# Mutating an antibody Fv against an anti-sigma factor antagonist

The target is an anti-sigma factor antagonist from a Planctomycetota bacterium.

Target sequence: MAELFRTQPVEGSHERYELSLSGRIYADSAPALKEHLIGLADKGLKQLLVDGSELEQIDSSGLNVFVHLLKKIRPEGGKIVFYGLNDNIRRVFSITKLETVMGVEADRAAAAGSLGS

Starting Fv, numbered sequentially along each chain: VH: DVQLQESGPSLVKPSQTLSLTCSVTGDSIKDKALSWIRKFPGNRLEYMGYVALADFTVYNPSLKSRISITRDTSKNQYYLDLNSVTTEDTATYYCANGGGNYWGQGTLVTVSA VL: DIVLTQSPATLSVTPGNSVSLSCRASQSIRNKLHWYQQKSHESPRLLIKFASTLESGIPSRFSGSGSGTDFTLSINSVETEDFGMYFCQQEYNEHLTFGGGTKLEIK

Computed backbone of the complex, before any changes:
């Protein structure tokens, strides 16, 4: 079975995680992703670096997961930044204004830099 | 095919609330984004705020708590409320979609005693 | 807020000549810069997205370049329909801002 998402902490931090997405994130997989990410937020996640380089497609159900996470972490200064998105997904981020409320960068170095210190 | 149209009063008195409607035809506003922008006399544009996916709303800090942007998907409309207006709020008000490629025609609102 | 400074404030040009309009950001905004045109009594019209991507339906005489803090909108062989206001707008962070505009007028 293809693994749709995987998370790991970033170098000794319990506040910054990297999430890798692959394949297609739709209504059937969005609940599991939401439960996982909200669970990490309950344990102190404040910064999420999202590797979308293998992400083929995501719909509004999948995108709403990240909006819910942002609403939970933003009051404590939390941030979400994506990198490696294909052109179609970047277009969706632009027209939905997700690009302005979350970070979207070309590569991991730029994305990590946008999270700051 | 997609069209946006602003509607509301053209004259509002100081201290009142300015309420505008953006009506959308040719596409559903469900899961879409919309922005409110205004143009002052003298051709200065100000991004007032926007609603992103899942009703995530961002407002211009200079408008503080005076602004509210909402929507009703059953009517396919977005709304702008701006409280406690002054003559400095006199402007042409526009709604625009999330991509910025569809704009309403704009509506001039004058704030005057 | 990210301040966008457009120059010149007014640019007079004879149709057929080419022009360049400048937009300078107060900090790096990478390529998150858009260009709009607004003619008298019309709504703004998106010309260029993300510094250099031409919007569908916009004539190829328009082009954009730049990244970081310095951006340019170029119009090759200005036509009479091109006169009006030009605005840059940044989308780098959630607090979106416009530049002050450049008026392109007939010489």
């Amino acid at each position: 079975m293809a693994e749709l998402f995987r998370t790991q902490p970033v170098e000794g931090s319990h506040e910054r995680y990297e999430l890798s997405l692959s394949g297609r994130i739709y209504a059937d997989s969005a609940p599991a992703l939401k439960e996982h990410l909200i669970g990490l937020a309950d344990k102190g996640l404040k910064q999420l670096l999202v590797d979308g380089s293998e992400l083929e497609q995501i719909d509004s159900s999948g995108l709403n997961v990240f909006v819910h996470l942002l609403k939970k972490i933003r009051p404590e200064g939390g941030k979400i930044v994506f990198y490696g998105l294909n052109d179609n997904i970047r277009r969706v981020f632009s027209i939905t204004k997700l690009e302005t409320v979350m970070g979207v960068e070309a590569d991991r170095a730029a994305a990590a830099g946008s999270l700051g210190s | 095919d997609v069209q946006l149209q602003e509607s509301g009063p053209s004259l509002v008195k100081p201290s009142q609330t300015l309420s505008l409607t953006c009506s959308v035809t040719g596409d559903s506003i469900k899961d879409k984004a919309l922005s409110w922008i205004r143009k002052f006399p003298g051709n200065r544009l100000e991004y007032m705020g926007y609603v992103a996916l899942a009703d995530f709303t961002v407002y211009n800090p200079s408008l503080k708590s005076r602004i509210s942007i909402t929507r009703d998907t059953s009517k396919n409309q977005y709304y702008l409320d701006l409280n406690s207006v002054t003559t400095e709020d006199t402007a042409t008000y526009y709604c625009a979609n999330g991509g910025g490629n569809y704009w309403g025609q704009g509506t001039l609102v004058t704030v005057s005693a | 807020d990210i301040v966008l400074t457009q120059s010149p404030a007014t640019l007079s040009v004879t149709p057929g000549n080419s022009v360049s309009l400048s937009c300078r950001a107060s900090q790096s905004i990478r390529n998150k810069l858009h260009w709009y045109q607004q003619k008298s009594h019309e709504s703004p019209r998106l010309l260029i997205k993300f510094a250099s991507t031409l919007e569908s339906g916009i004539p190829s005489r328009f082009s954009g370049s730049g990244s970081g803090t310095d951006f340019t909108l170029s119009i090759n062989s200005v036509e009479t329909e091109d006169f009006g206001m030009y605005f840059c707008q940044q989308e780098y962070n959630e607090h979106l801002t416009f530049g002050g505009g450049t008026k392109l007028e007939i010489k």

All structures and binding changes here are computational predictions, not experimental observations.

## VH G99A

Q: What does adding a methyl group to CDR-H3 with VH G99A do?

A: The mutation is predicted to be neutral, so the parent sequence, the best design so far, stays unchanged. Glycine only grazes target I95, and alanine is similarly peripheral to target S94 and I95. The methyl seems to find little surface to bury.

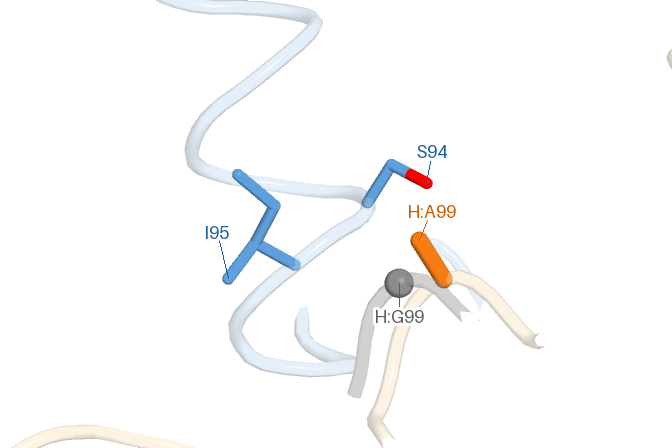
VH G99A beside target S94 and I95, with the old side chain in gray, the new one in orange and target residues in blue. Only one of the repeated predictions is pictured each time, with dashes for its possible hydrogen bonds; the text follows the consensus of the predictions, so the two can differ.

## VL K32F

Q: How does VL K32F, which trades a charge for an aromatic ring in CDR-L1, fare?

A: It ranks about level with the parent sequence and is not kept. Lysine forms a salt bridge with target E99 and a hydrogen bond to the backbone of target V104. Phenylalanine instead rests against both residues and target R90, while VL K49 gains a hydrogen bond to target S94. The gains may roughly offset the losses.

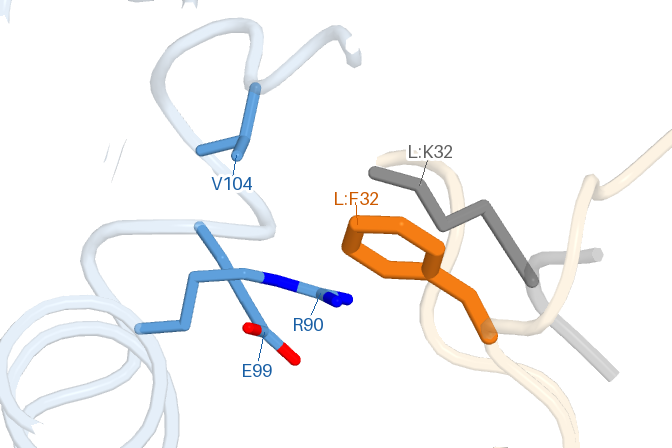
VL K32F with target R90, E99 and V104.

## VL E94H

Q: What happens when VL E94H puts histidine in CDR-L3?

A: The mutant ranks worse and is dropped. Glutamate makes a salt bridge with target R74 and a main-chain hydrogen bond with target T100. Histidine still bonds to that backbone and touches target V101, but the charge pair is gone. That is a likely cause, although other contacts also disappear, including the backbone bond between VH L53 and target T96.

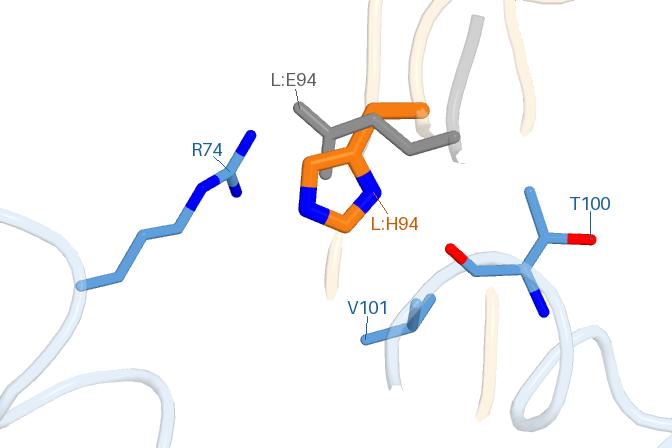
VL E94H with target R74, T100 and V101.

## VH G100N

Q: How does giving a CDR-H3 glycine an amide side chain, VH G100N, affect the design?

A: It is predicted to strengthen binding, and this mutant becomes the parent sequence. Glycine has no lasting contact with the target, whereas asparagine hydrogen-bonds to K97 in a target loop. An amide oxygen is a good acceptor for a lysine's ammonium group, which plausibly explains the gain. VL E91 also acquires a hydrogen bond to target T100.

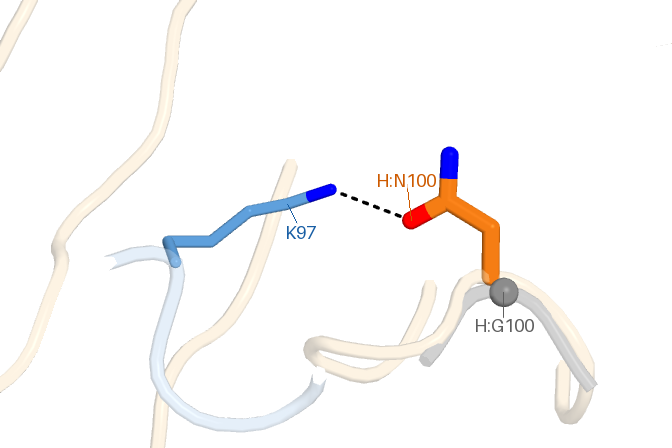
VH G100N with target K97.

## VH A54N

Q: What is the effect of VH A54N in CDR-H2?

A: The mutation is predicted to be beneficial and joins VH G100N in the parent sequence. Alanine touches target V67 and hydrogen-bonds through its backbone to target K71. Asparagine keeps both interactions and reaches N64 on the same target helix. Nearby, VH A52 now meets target V101 and VH L53 meets target V67, suggesting a closer fit of the whole loop.

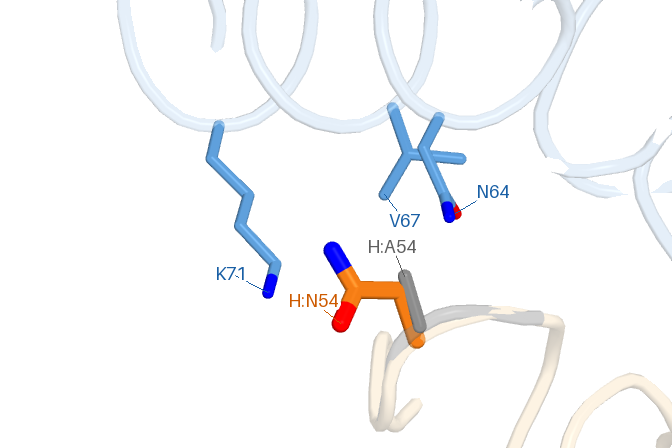
VH A54N with target N64, V67 and K71.

## VH T57N

Q: Further along CDR-H2, what does VH T57N do?

A: The ranking is essentially unchanged, and threonine stays. It lies only just within reach of target R74, and asparagine makes no persistent target contact. Some neighboring contacts rearrange, but this position appears too marginal for the exchange to matter.

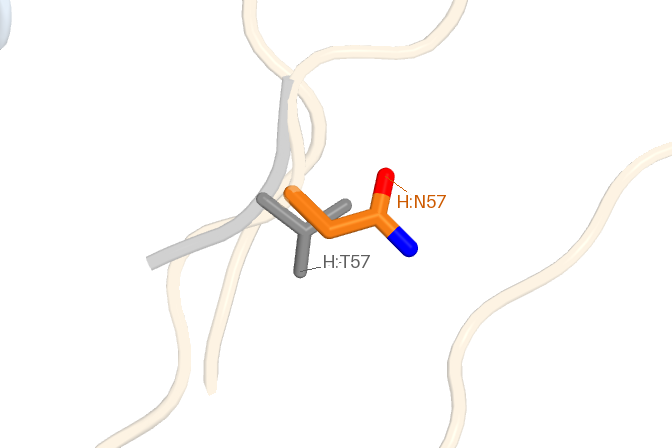
VH T57N, with no target residue near enough to be drawn.

## VH A33S

Q: How does the design respond to a hydroxyl added in CDR-H1 by VH A33S?

A: The mutant is predicted to bind more weakly and is set aside. Alanine nestles against target T96 and K97 and shares a backbone hydrogen bond with target I95. Serine keeps the packing and bonds to the backbones of target I95 and T96. Those bonds may not repay the cost of stripping water from a hydroxyl, and VH A52 also loses touch with target V101.

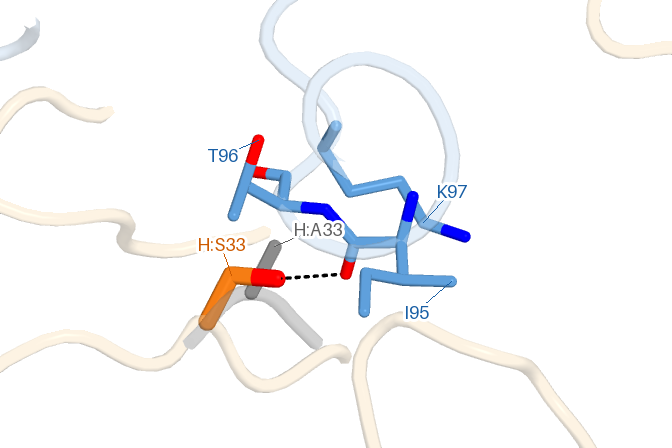
VH A33S with target I95, T96 and K97.

## VH G98Q

Q: What follows from placing glutamine in CDR-H3 with VH G98Q?

A: The mutant ranks far worse, so glycine is retained. The glycine backbone hydrogen-bonds to target K97. Glutamine loses that bond and lies against target I95 and T96, while the backbone bond from VH A33 to target I95 also goes. A side chain here probably keeps the main chain from sitting close to the target lysine.

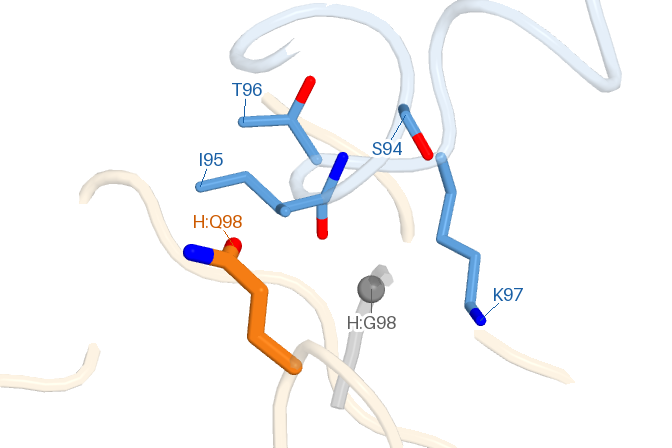
VH G98Q with target S94, I95, T96 and K97.

## VH G98N

Q: How does the shorter amide of VH G98N fare?

A: It is predicted to be strongly deleterious and is rejected. The backbone bond to target K97 again disappears, and asparagine finds no stable contact in return. VH D31 also parts from target S60. Together, the two amides suggest that this site depends on glycine's small size or backbone flexibility.

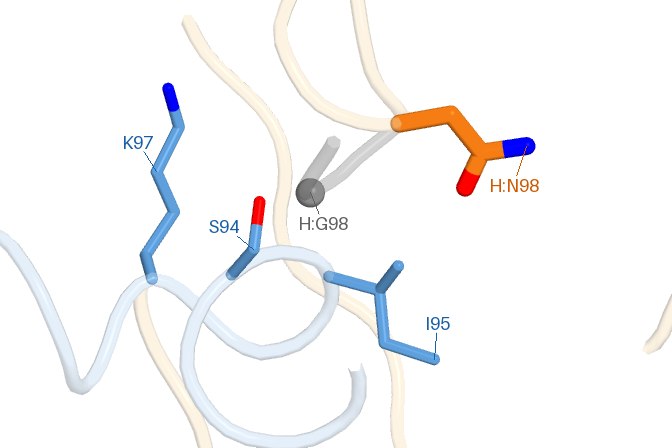
VH G98N with target S94, I95 and K97.

## VH A33W

Q: What does an indole ring, introduced by VH A33W, do in CDR-H1?

A: It is predicted to weaken binding greatly, and alanine stays. Tryptophan still contacts target T96 and K97, with a hydrogen bond to the T96 backbone replacing the one to I95. However, the Fv shifts on the target, and VH Y50 and A52 lose packing contacts. The space seems too small for the ring and, judging by serine, poorly suited to a polar group.

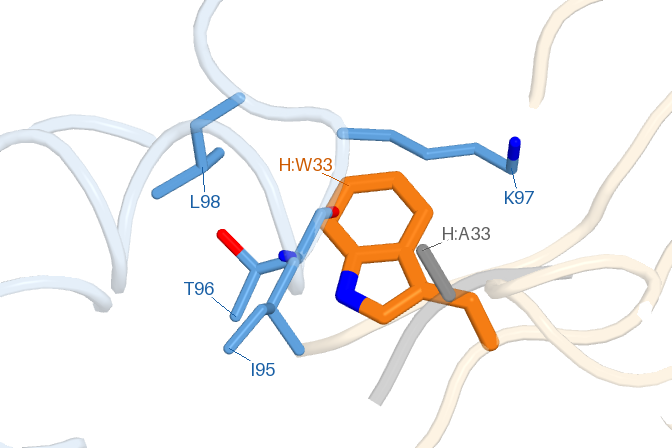
VH A33W with target I95, T96, K97 and L98.

## VL E94T

Q: How does VL E94T, with a short, uncharged side chain, compare with the parent sequence?

A: It ranks far worse and is not carried forward. The salt bridge to target R74 vanishes, and threonine merely skims target R74, T100 and V101. It apparently lacks both the reach and the charge to replace glutamate.

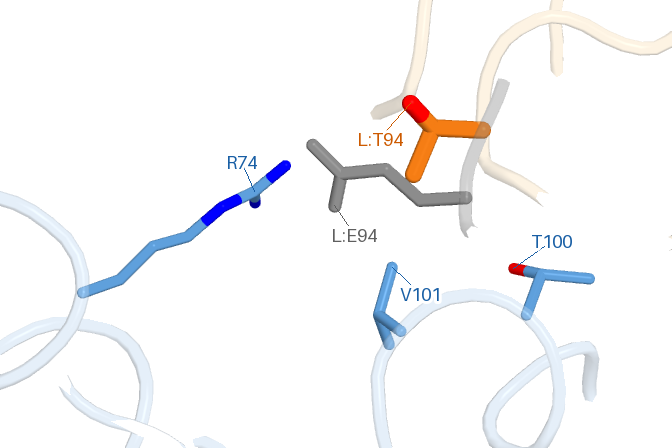
VL E94T with target R74, T100 and V101.

## VH N100Y

Q: What happens when VH N100Y replaces the recently introduced CDR-H3 asparagine with tyrosine?

A: Weaker binding is predicted, so asparagine remains. Both residues hydrogen-bond to target K97, so their direct contacts do not explain the difference. Accommodating the ring may disturb the surroundings: VH A33 loses its backbone bond to target I95, and VH Y50 trades some packing for hydrogen bonds.

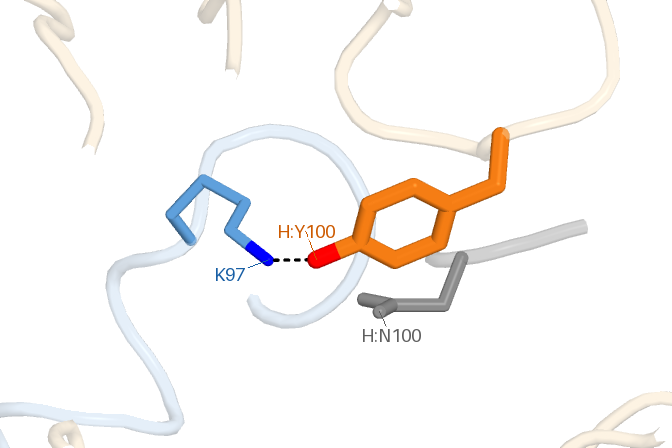
VH N100Y with target K97.

## VH L53E

Q: What is the result of introducing a negative charge into CDR-H2 with VH L53E?

A: The mutant is predicted to bind much more weakly and is discarded. Leucine sits in a largely hydrophobic patch of target L63, V67, T96 and L98, with a main-chain hydrogen bond to T96. Glutamate loses that bond and only brushes target S60, L63, N64 and V67. Burying a carboxylate in this patch is probably too costly.

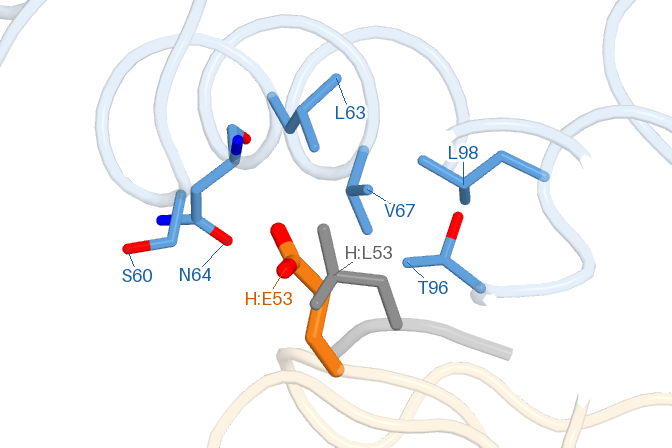
VH L53E with target S60, L63, N64, V67, T96 and L98.

## VL E94Y

Q: How does an aromatic side chain perform in CDR-L3, as VL E94Y?

A: The prediction is strongly deleterious, and the parent sequence stands. Tyrosine makes a main-chain hydrogen bond with target T100 but gives up the salt bridge to target R74. Histidine, threonine and tyrosine differ in shape, yet all lose that pairing and all rank worse, which points to the importance of the charge.

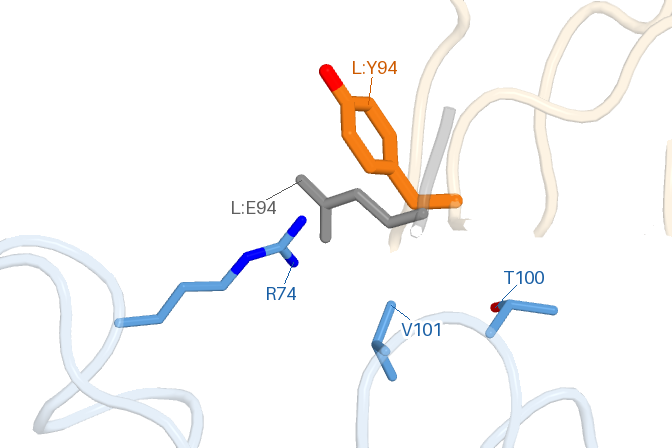
VL E94Y with target R74, T100 and V101.

## VH A52L

Q: What does enlarging a nonpolar CDR-H2 side chain with VH A52L do?

A: The mutant is predicted to bind more tightly and becomes the parent sequence, retaining VH A54N/G100N. Alanine contacts target K97 and V101, and leucine extends that reach to target V67 and L98. It likely fills hydrophobic space that alanine leaves open. VH N54 also gains a further hydrogen bond to target K71.

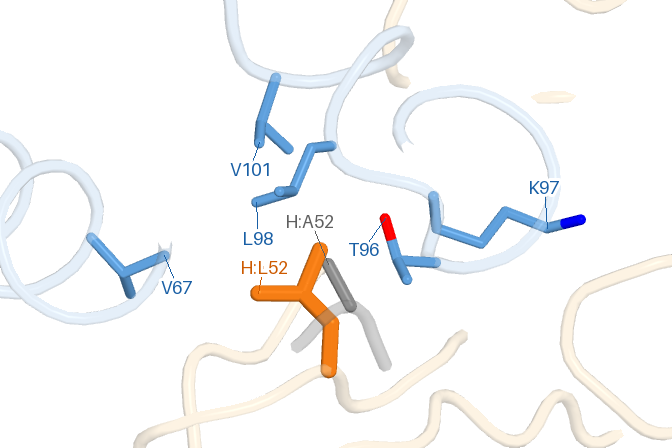
VH A52L with target V67, T96, K97, L98 and V101.

## VH L53Y

Q: Next to that new leucine, how does VH L53Y fare?

A: It ranks worse, so VH L53 is kept. In this parent sequence, leucine leans on target L63, N64 and V67. Tyrosine spreads across target S60, L63, V67, T96 and L98, but VH N54 loses its contact with target V67 and a hydrogen bond to target K71. The ring may gain its wider footprint at its neighbor's expense.

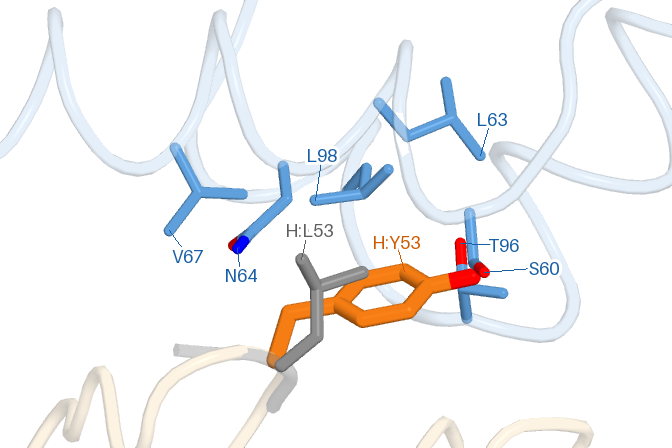
VH L53Y with target S60, L63, N64, V67, T96 and L98.

## VH A52L/A54N/G100N

The best design overall carries VH A52L/A54N/G100N, with VL unchanged. It ranks far better than the starting Fv, and its interface is predicted with confidence.

Final sequence: VH: DVQLQESGPSLVKPSQTLSLTCSVTGDSIKDKALSWIRKFPGNRLEYMGYVLLNDFTVYNPSLKSRISITRDTSKNQYYLDLNSVTTEDTATYYCANGGNNYWGQGTLVTVSA VL: DIVLTQSPATLSVTPGNSVSLSCRASQSIRNKLHWYQQKSHESPRLLIKFASTLESGIPSRFSGSGSGTDFTLSINSVETEDFGMYFCQQEYNEHLTFGGGTKLEIK

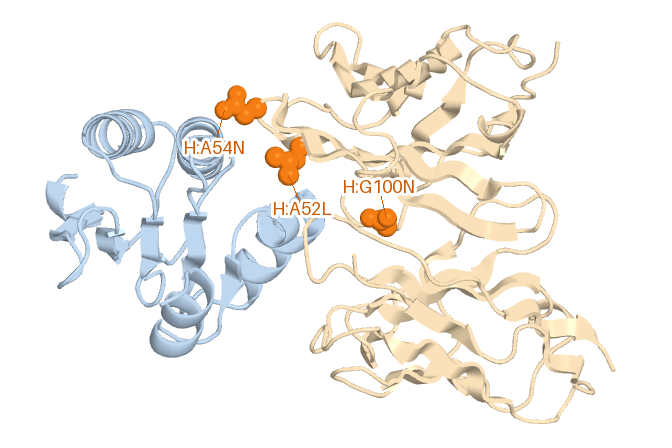
The whole final complex, with the target in pale blue, the binder in pale orange and the side chains that differ from the start as orange spheres.

## What this target wants from a binder

The predictions favor nonpolar CDR-H2 side chains against the target's helical surface around L63, V67, L98 and V101, with leucine at both VH 52 and VH 53. Beside them, asparagine at VH 54 suits the polar target residues N64 and K71. VH Y50 and F56 supply aromatic contacts, though neither is tested by mutation.

Around target K97, small residues and well-placed hydrogen bonds are favored: alanine at VH 33, glycine at VH 98 and asparagine at VH 100. Target R74 is best matched by glutamate at VL 94. VL R30 and K32 pair with target E105 and E99, respectively, although the first is untested and the second can give way to phenylalanine.

The predictions argue against bulk or a hydroxyl at VH 33, a side chain at VH 98, glutamate or tyrosine at VH 53, tyrosine at VH 100, and removing the negative charge at VL 94.